A loop glutamate, reached by both antibody chains at once, marked the binding site on the cobalamin biosynthesis protein CbiX from a Gammaproteobacteria bacterium.

Target sequence: MRQFKSIIRCKLLNKIRKSLLIVAHGSRKKVSNIEIHQLANNISMKLKSFPIVEACFLEIAEPSIPQGIEICVQKGASEVLIMPYFLAAGRHVIEDIPNIVDNERVKYPGIAITSLPYFGSSPVIVDILKSLAENNI

Starting antibody Fv: VH: QVQLQESGPGLVKPSETLSLTCTVSGFSDDDYFWHWVRQAPGKGLEWLGVIYYGGATSYNTPFTSRLTISVDTSKNQFSLKLSSVTAADTAVYYCARTGDIVLEHWGQGTLVTVSS VL: EIVLTQSPDFQSVTPKEKVTITCRASQSVLRRLHWYQQKPDQSPKLLIKHVSESVSGIPSRFSGSGSGTDFTLTINSLEAEDAATYYCQQNLAYPYTFGQGTKLEIK

The two are predicted to dock like this:
Amino acid sequence: MRQFKSIIRCKLLNKIRKSLLIVAHGSRKKVSNIEIHQLANNISMKLKSFPIVEACFLEIAEPSIPQGIEICVQKGASEVLIMPYFLAAGRHVIEDIPNIVDNERVKYPGIAITSLPYFGSSPVIVDILKSLAENNI
Amino acid sequence: QVQLQESGPGLVKPSETLSLTCTVSGFSDDDYFWHWVRQAPGKGLEWLGVIYYGGATSYNTPFTSRLTISVDTSKNQFSLKLSSVTAADTAVYYCARTGDIVLEHWGQGTLVTVSS
Amino acid sequence: EIVLTQSPDFQSVTPKEKVTITCRASQSVLRRLHWYQQKPDQSPKLLIKHVSESVSGIPSRFSGSGSGTDFTLTINSLEAEDAATYYCQQNLAYPYTFGQGTKLEIK
């Protein structure tokens, strides 16, 4: 009974494969782009409800946002959540990323592609900054 | 300092499977993308597909049913299999890598002829 | 699929001349447009990345310009060794696509 319910729950979760796509600006400095890939990998190890976590870049570096979405889909995502990894709501957050995502949504009518609020809008940013400032005293 | 080298049979019979291997010196970091590109004699460059860390692939539309790209990190190799070949698949086949940004590193290329 | 159309297909040129090659994309590729040189029996070689960014080891006579859908490769003072086929390439989206190529020959 208990094992059978666990198996059914696993099958339902496997039908809904969520992906998190972290969108950073992209840099000519390779180490900066590597940090974003490492962030995605670290999140993947801690975030079990998202079997797919990928990094992508608005400019310069690969994968681009369209490439990142396709990678998630090829890995079996039925849902792609876009996380703009930006501290402030500038042109990239307000215009560039939404425009690219809207264009890509047409290519994947069976996939739910949703933009999350950008990272810097999180209410916990204040607590993070407080913790960092106090640990350097 | 990264070098790529294609290897495999130069002649393949129609309806059989074309199989190539790319050996990579300096195979390291998980953030690289590995590509196959081909060029029919006298023609332009045609992108076939890509594989990256974790085994995700994307194939050019005409090849989605016939193409398999795979990687063996223990041997510093990635490979291409193209099934059901015809004379139209005669080409020079290149392996290539996206370095930091773009297709920066290319193998020397290997000609594969599809003929009876 | 993003189609790249180059112009011209072929050009016979005299050394020291300025040469321009154009590439038009069927939709915006932003600045994700690159140029390659291919000499006979050789692999493609990256010349210009991200529209106009120089590549180490490439002579300064090669330059690129444009944005969005319209791009140009310029060779300011052609040298005999520049006889080759030139390709533009986009990496905004899979599949990657190349222009059909522009062949330059020395007269």
């Amino acid at each position: 009974m208990r094992q059978f319910k666990s198996i059914i729950r696993c099958k339902l979760l496997n039908k809904i494969r969520k992906s998190l796509l972290i969108v950073a600006h992209g840099s000519r400095k390779k180490v900066s782009n590597i940090e974003i890939h490492q962030l995605a990998n670290n999140i993947s190890m801690k975030l079990k409800s998202f079997p797919i976590v990928e990094a992508c870049f608005l400019e310069i570096a690969e994968p681009s946002i369209p490439q990142g979405i396709e990678i998630c889909v090829q890995k079996g995502a039925s849902e792609v959540l876009i996380m703009p990894y930006f501290l402030a709501a500038g042109r990239h957050v307000i215009e560039d990323i939404p425009n690219i995502v809207d264009n890509e949504r047409v290519k994947y009518p069976g996939i739910a592609i949703t933009s999350l609020p950008y990272f810097g809008s999180s209410p916990v940013i204040v607590d993070i900054l407080k913790s960092l400032a106090e640990n350097n005293i | 300092q990264v070098q790529l080298q294609e290897s495999g049979p130069g002649l393949v019979k129609p309806s059989e499977t074309l199989s190539l291997t790319c050996t990579v010196s300096g195979f390291s970091d998980d953030d690289y993308f590995w590509h196959w590109v081909r060029q029919a004699p006298g023609k332009g460059l045609e992108w076939l597909g890509v594989i990256y860390y974790g085994g995700a692939t994307s194939y050019n539309t005409p090849f989605t049913s016939r193409l398999t790209i795979s990687v063996d990190t223990s041997k510093n190799q990635f490979s291409l299999k193209l099934s059901s070949v015809t004379a139209a698949d005669t080409a020079v086949y290149y392996c290539a890598r996206t370095g930091d940004i773009v297709l920066e590193h290319w193998g020397q290329g290997t000609l594969v002829t599809v003929s009876s | 699929e993003i189609v790249l159309t180059q112009s011209p297909d072929f050009q016979s040129v005299t050394p020291k001349e300025k040469v321009t090659i154009t590439c038009r994309a069927s939709q915006s590729v932003l600045r994700r447009l690159h140029w390659y040189q291919q000499k006979p029996d050789q692999s493609p070689k990256l010349l210009i990345k991200h529209v106009s960014e120089s590549v180490s080891g490439i002579p300064s006579r090669f330059s690129g310009s444009g944005s969005g859908t319209d791009f140009t490769l310029t060779i300011n003072s052609l040298e005999a060794e520049d006889a080759a086929t030139y390709y533009c390439q986009q990496n905004l989206a899979y599949p990657y696509t190349f222009g059909q190529g522009t062949k330059l020959e020395i007269k």

All structures and binding changes described here were computed predictions, not laboratory measurements. Numbering runs sequentially along each chain; antibody residues are labelled heavy or light, and the rest belong to the target.

That glutamate, Glu62, began with hydrogen bonds to heavy Thr98, light Asn91 and light Tyr96. The antibody also covered the surrounding loop and the following helix, from Pro66 onward. Each trial started from the incumbent, the best design so far.

In trial 1, the light N91Y variant was built from the starting design and was predicted to be the weaker binder. Light Asn91, in CDR-L3, had hydrogen-bonded to Glu62 and, through its backbone, to Gln67. The variant could not be placed reliably, perhaps because a ring was too bulky there.

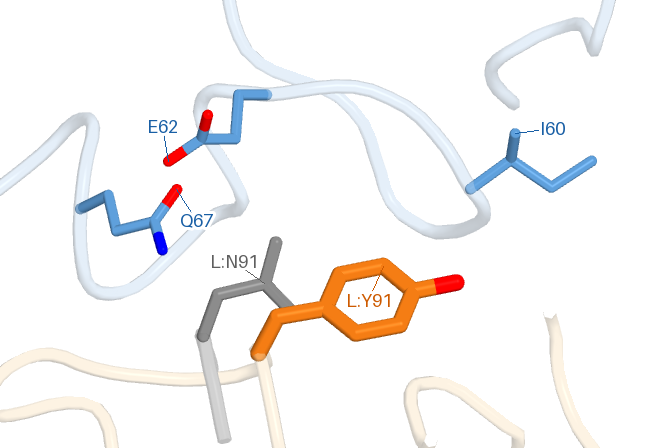
Light N91Y is shown with the old side chain gray, the new one orange, and target Ile60, Glu62 and Gln67 blue. Throughout, dashed lines are the polar contacts of just the one model drawn; a bond that most other predictions lack is treated as absent in the text.

Trial 2 paired light L92F with light A93D, which seemed to help predicted binding and gave a new incumbent. In CDR-L3, light Phe92 kept the leucine's backbone hydrogen bond to Ser64 and its packing against Pro66, while also reaching Ile100. Light Asp93 replaced a glancing alanine contact with packing on Pro66 and a salt bridge to Lys107, though it lay near the like charges of Glu70 and Glu104. Either substitution could have supplied the gain.

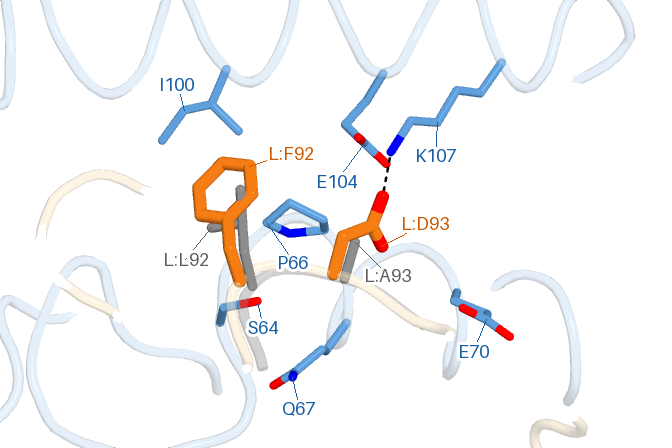
Light L92F and A93D are shown with target Ser64, Pro66, Ile100 and Lys107.

With heavy A56I, in trial 3, the antibody was predicted to bind more tightly, and the substitution was kept. The CDR-H2 alanine had rested against Gln74; isoleucine extended to Lys75, probably covering more of the nonpolar stems of these helix side chains.

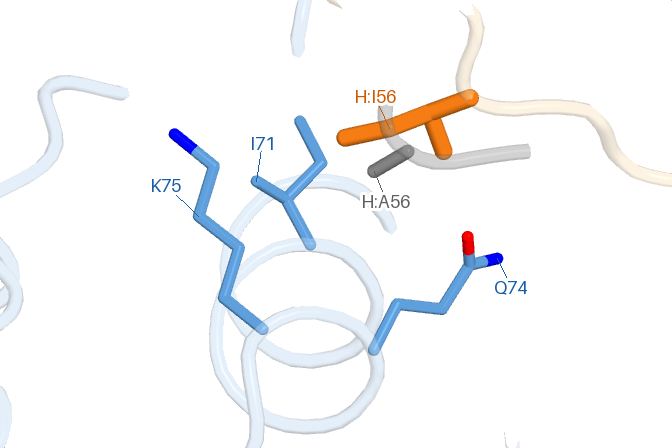
Heavy A56I is shown beside target Ile71, Gln74 and Lys75.

Trial 4 built heavy F33E and I101V into the incumbent, giving a far weaker predicted binder. Heavy Phe33, in CDR-H1, by then lay against Glu62, while heavy Ile101, in CDR-H3, only grazed Ile60 and Glu62. No dependable arrangement emerged. Repulsion between the new carboxylate and Glu62 was a plausible cause, although the valine could not be cleared of blame.

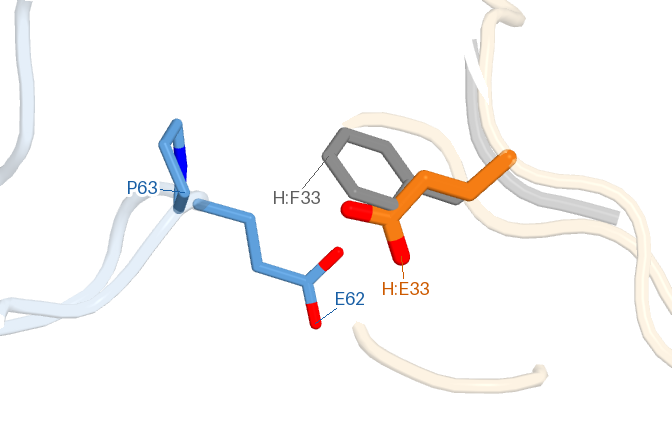
Heavy F33E is shown near target Glu62 and Pro63.

Trial 5 combined heavy F33Y with light R32N and Y94N, and the set seemed to hurt modelled binding. Light Arg32, in CDR-L1, had hydrogen-bonded to the backbone of Phe57, Leu58 and Ala61 while leaning on Glu59 and Ser64. The shorter asparagine bonded only to the Ile60 backbone. That loss looked the likeliest cause, since heavy Tyr33 still covered Glu62, and light Asn94 traded packing on Gln67 for hydrogen bonds to Gln67 and Glu70.

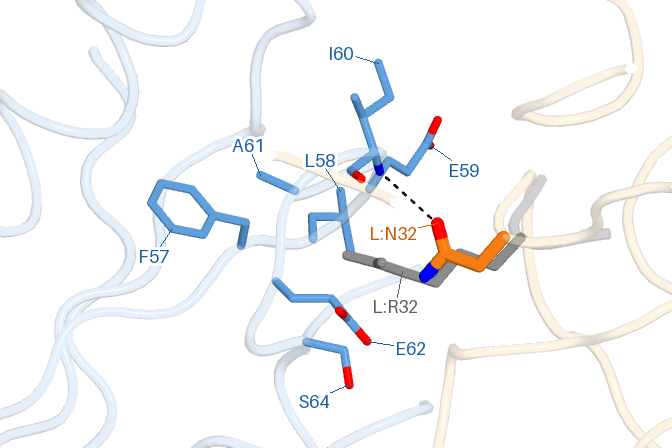
Light R32N is shown against target Phe57 through Glu62 and Ser64.

With light R32F and Y94Q, in trial 6, the antibody was expected to bind far less tightly. The complex was too uncertain to interpret, but phenylalanine could not have donated the arginine's hydrogen bonds, and glutamine removed the ring that had lain against Gln67.

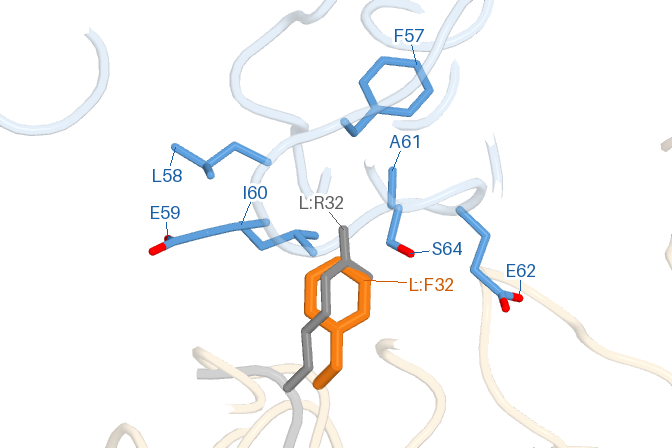
Light R32F is shown with target Phe57 through Glu62 and Ser64.

The variant in trial 7, light R32H with light F92M, was a much weaker binder by prediction and had no trustworthy placement. Histidine probably lacked the arginine's reach, while methionine gave up the aromatic face that had met Pro66 and Ile100.

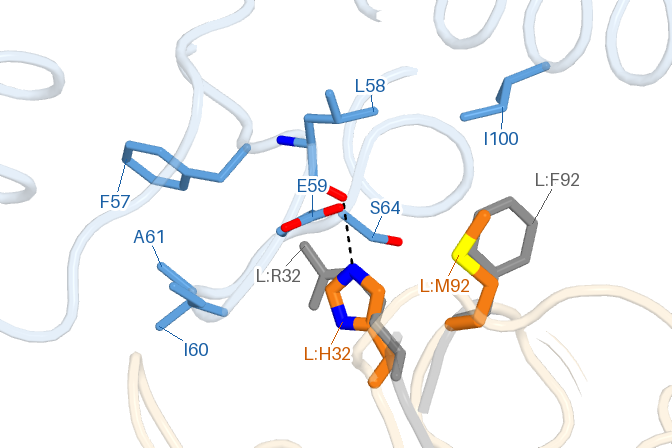
Light R32H and F92M are shown with target Phe57 through Ala61, Ser64 and Ile100.

Trial 8 brought together heavy S58R, heavy G99Y and light R32V, which seemed to hurt predicted binding severely. Heavy Ser58 had only brushed Glu70, and heavy Gly99 had made no lasting contact. With no credible complex to inspect, crowding by the larger heavy side chains and loss of the light arginine's hydrogen bonds both remained possible.

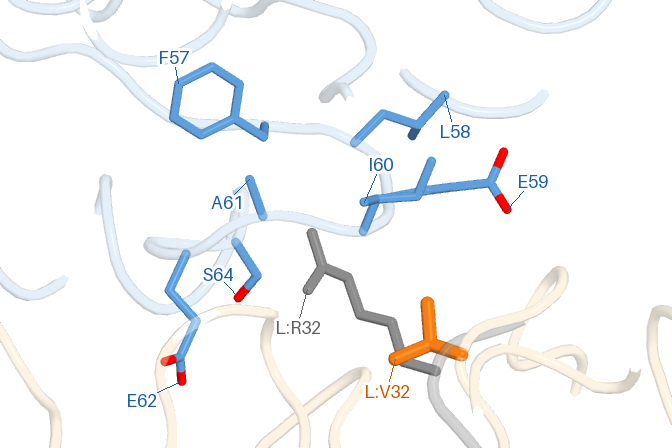
Light R32V is shown beside target Phe57 through Glu62 and Ser64.

With light L30W and R32Y, in trial 9, computed binding was far weaker, and the antibody's position was unresolved. Light Leu30 had nestled against Leu58. Large rings may have crowded CDR-L1 against the target loop, and a tyrosine hydroxyl was unlikely to replace the arginine's network.

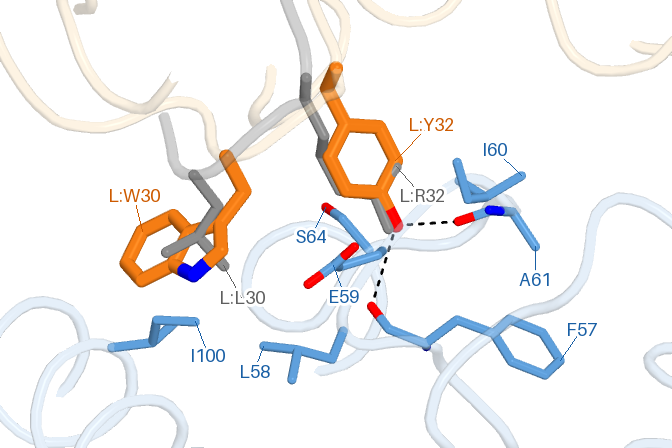
Light L30W and R32Y are shown with target Phe57 through Ala61, Ser64 and Ile100.

Trial 10 built heavy T98S and I101G into the incumbent, still the design from trial 3. The result was a far stronger predicted binder and took its place. In CDR-H3, heavy Ser98 only skimmed Glu62, as the threonine did by then. Heavy Gly101, however, turned a marginal contact into a backbone hydrogen bond with Glu62, and heavy Asp100 gained packing against Ile60. Removing branched side chains may have let the main chain approach the glutamate, though neither substitution was tested alone.

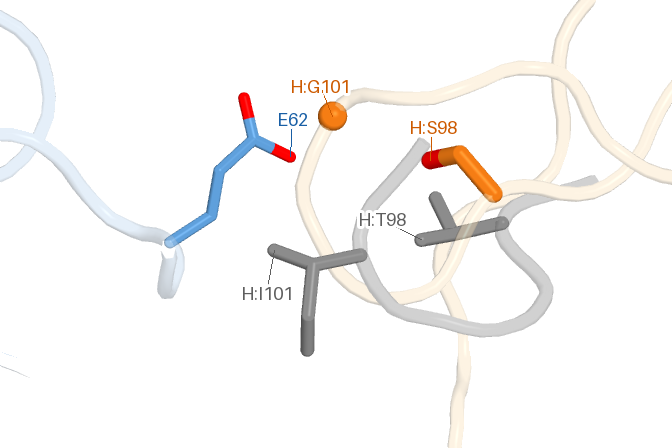
Heavy T98S and I101G are shown near target Glu62, with the old binder laid onto the new pose.

Trial 11 joined heavy F33Y to light N91S and Y94N. Together they seemed to help predicted binding, and all were carried forward. Heavy Tyr33 preserved the packing on Glu62. Light Ser91 lost the hydrogen bond to Glu62 but kept its backbone bond to Gln67. Light Asn94 lay against Gln67, as the tyrosine had, and added hydrogen bonds to Gln67 and Glu70, plausibly suiting that polar helix face. Heavy F33Y and light Y94N had also appeared in trial 5, which strengthened the suspicion against light R32N there.

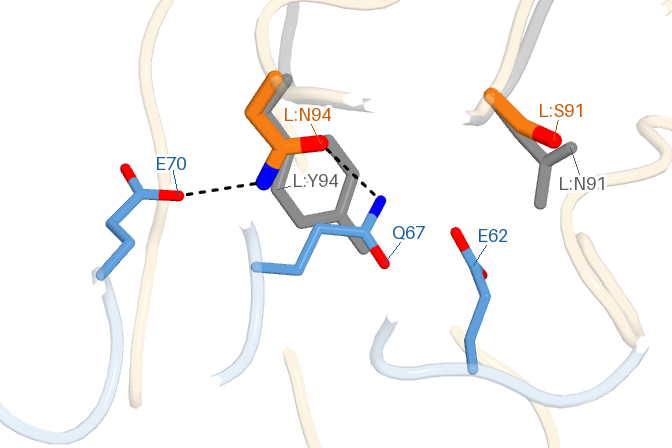
Light N91S and Y94N are shown with target Glu62, Gln67 and Glu70.

With heavy Y53R and S58T, in trial 12, the antibody was predicted to bind about as tightly, so the incumbent stayed. In CDR-H2, heavy position 53 had no persistent contact either way. Heavy Ser58 had been hydrogen-bonding to Glu70, whereas threonine bonded to Gln74, perhaps an even exchange. Some packing on Gln67, Ile71 and Lys75 disappeared elsewhere without evident cost.

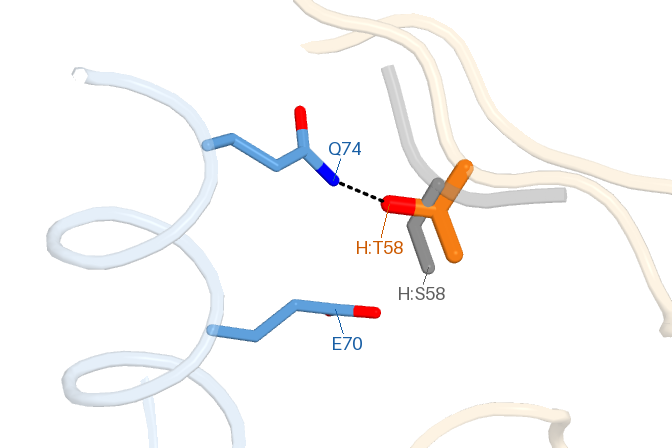
Heavy S58T is shown with target Glu70 and Gln74.

The trial 13 variant carried heavy Y53S with light R32N and Y96R, and was the weaker binder as modelled. Heavy position 53 remained disengaged. Light Arg96 replaced a hydrogen bond to Glu62 with a salt bridge, and heavy Ser98 gained a hydrogen bond to the same glutamate. Light Asn32, however, scarcely reached the loop, where the arginine's backbone bonds had come to include Ile60. That loss probably outweighed any gain.

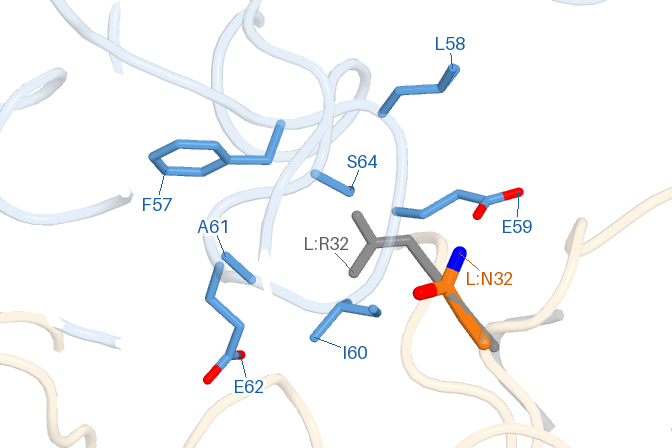
Light R32N is shown near target Phe57 through Glu62 and Ser64.

Trial 14, heavy Y32L with light R32V, seemed to damage predicted binding greatly. Heavy Tyr32, in CDR-H1, had hydrogen-bonded to Lys30, and light Arg32 had held the loop backbone. Neither nonpolar replacement kept a stable contact, and a new bond from light His50 to the Ile60 backbone apparently did not compensate.

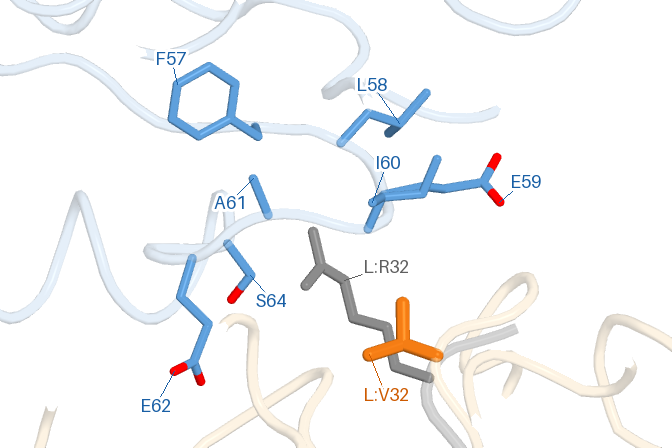
Light R32V is shown with target Phe57 through Glu62 and Ser64.

With heavy Y53S, I56L and D100E, in trial 15, expected binding was about as tight as before, and the incumbent stood. Heavy Ser53, like the tyrosine, made no consistent contact. Leucine at heavy position 56 kept Gln74 and exchanged Lys75 for Ile71, which heavy Tyr52 released. Glutamate at heavy position 100 retained Ile60 but lost Ala61. These conservative substitutions seemed mainly to redistribute packing.

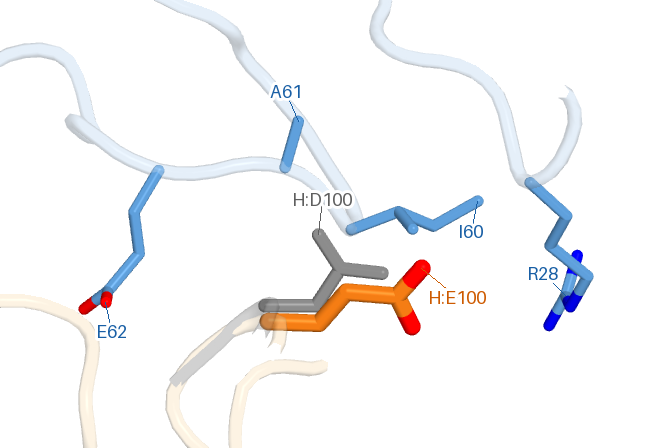
Heavy D100E is shown with target Arg28, Ile60, Ala61 and Glu62.

The best design came from trial 11, with a confidently modelled interface and far stronger predicted binding than the start. It carried heavy F33Y, A56I, T98S and I101G, and light N91S, L92F, A93D and Y94N.

Final sequence: VH: QVQLQESGPGLVKPSETLSLTCTVSGFSDDDYYWHWVRQAPGKGLEWLGVIYYGGITSYNTPFTSRLTISVDTSKNQFSLKLSSVTAADTAVYYCARSGDGVLEHWGQGTLVTVSS VL: EIVLTQSPDFQSVTPKEKVTITCRASQSVLRRLHWYQQKPDQSPKLLIKHVSESVSGIPSRFSGSGSGTDFTLTINSLEAEDAATYYCQQSFDNPYTFGQGTKLEIK

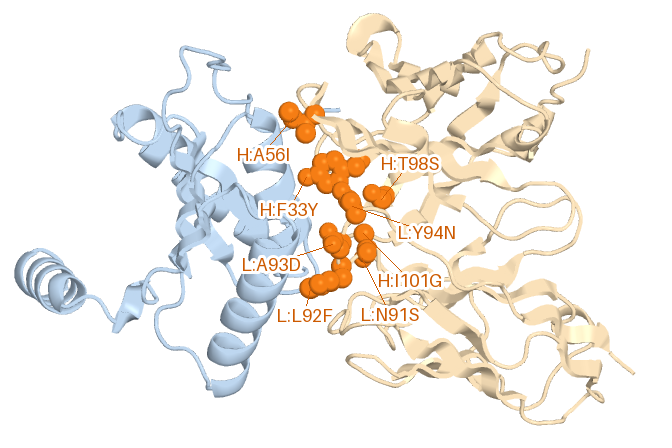
The whole final complex is shown with the target pale blue, the binder pale orange, and side chains that differ from the start as orange spheres.

The predictions favored, most consistently, arginine at light position 32, bonding to the target backbone between Phe57 and Ala61. Every variant lacking it fared worse, although each also carried other substitutions. Around Glu62, they favored small residues at heavy 98, heavy 101 and light 91, an aromatic ring at heavy 33, and a hydrogen-bond donor at light 96. Along the helices, they favored hydrophobic side chains at heavy 56 and light 92, an acid at light 93 facing Lys107, and an amide at light 94 for Gln67 and Glu70. The best design also paired heavy Asp29 and heavy Asp31 with Lys30, and light Glu53 with Arg28, though these were never varied. The predictions argued against replacing light Arg32, against a bulky ring at light 91 and, less certainly, against an acid at heavy 33 beside Glu62.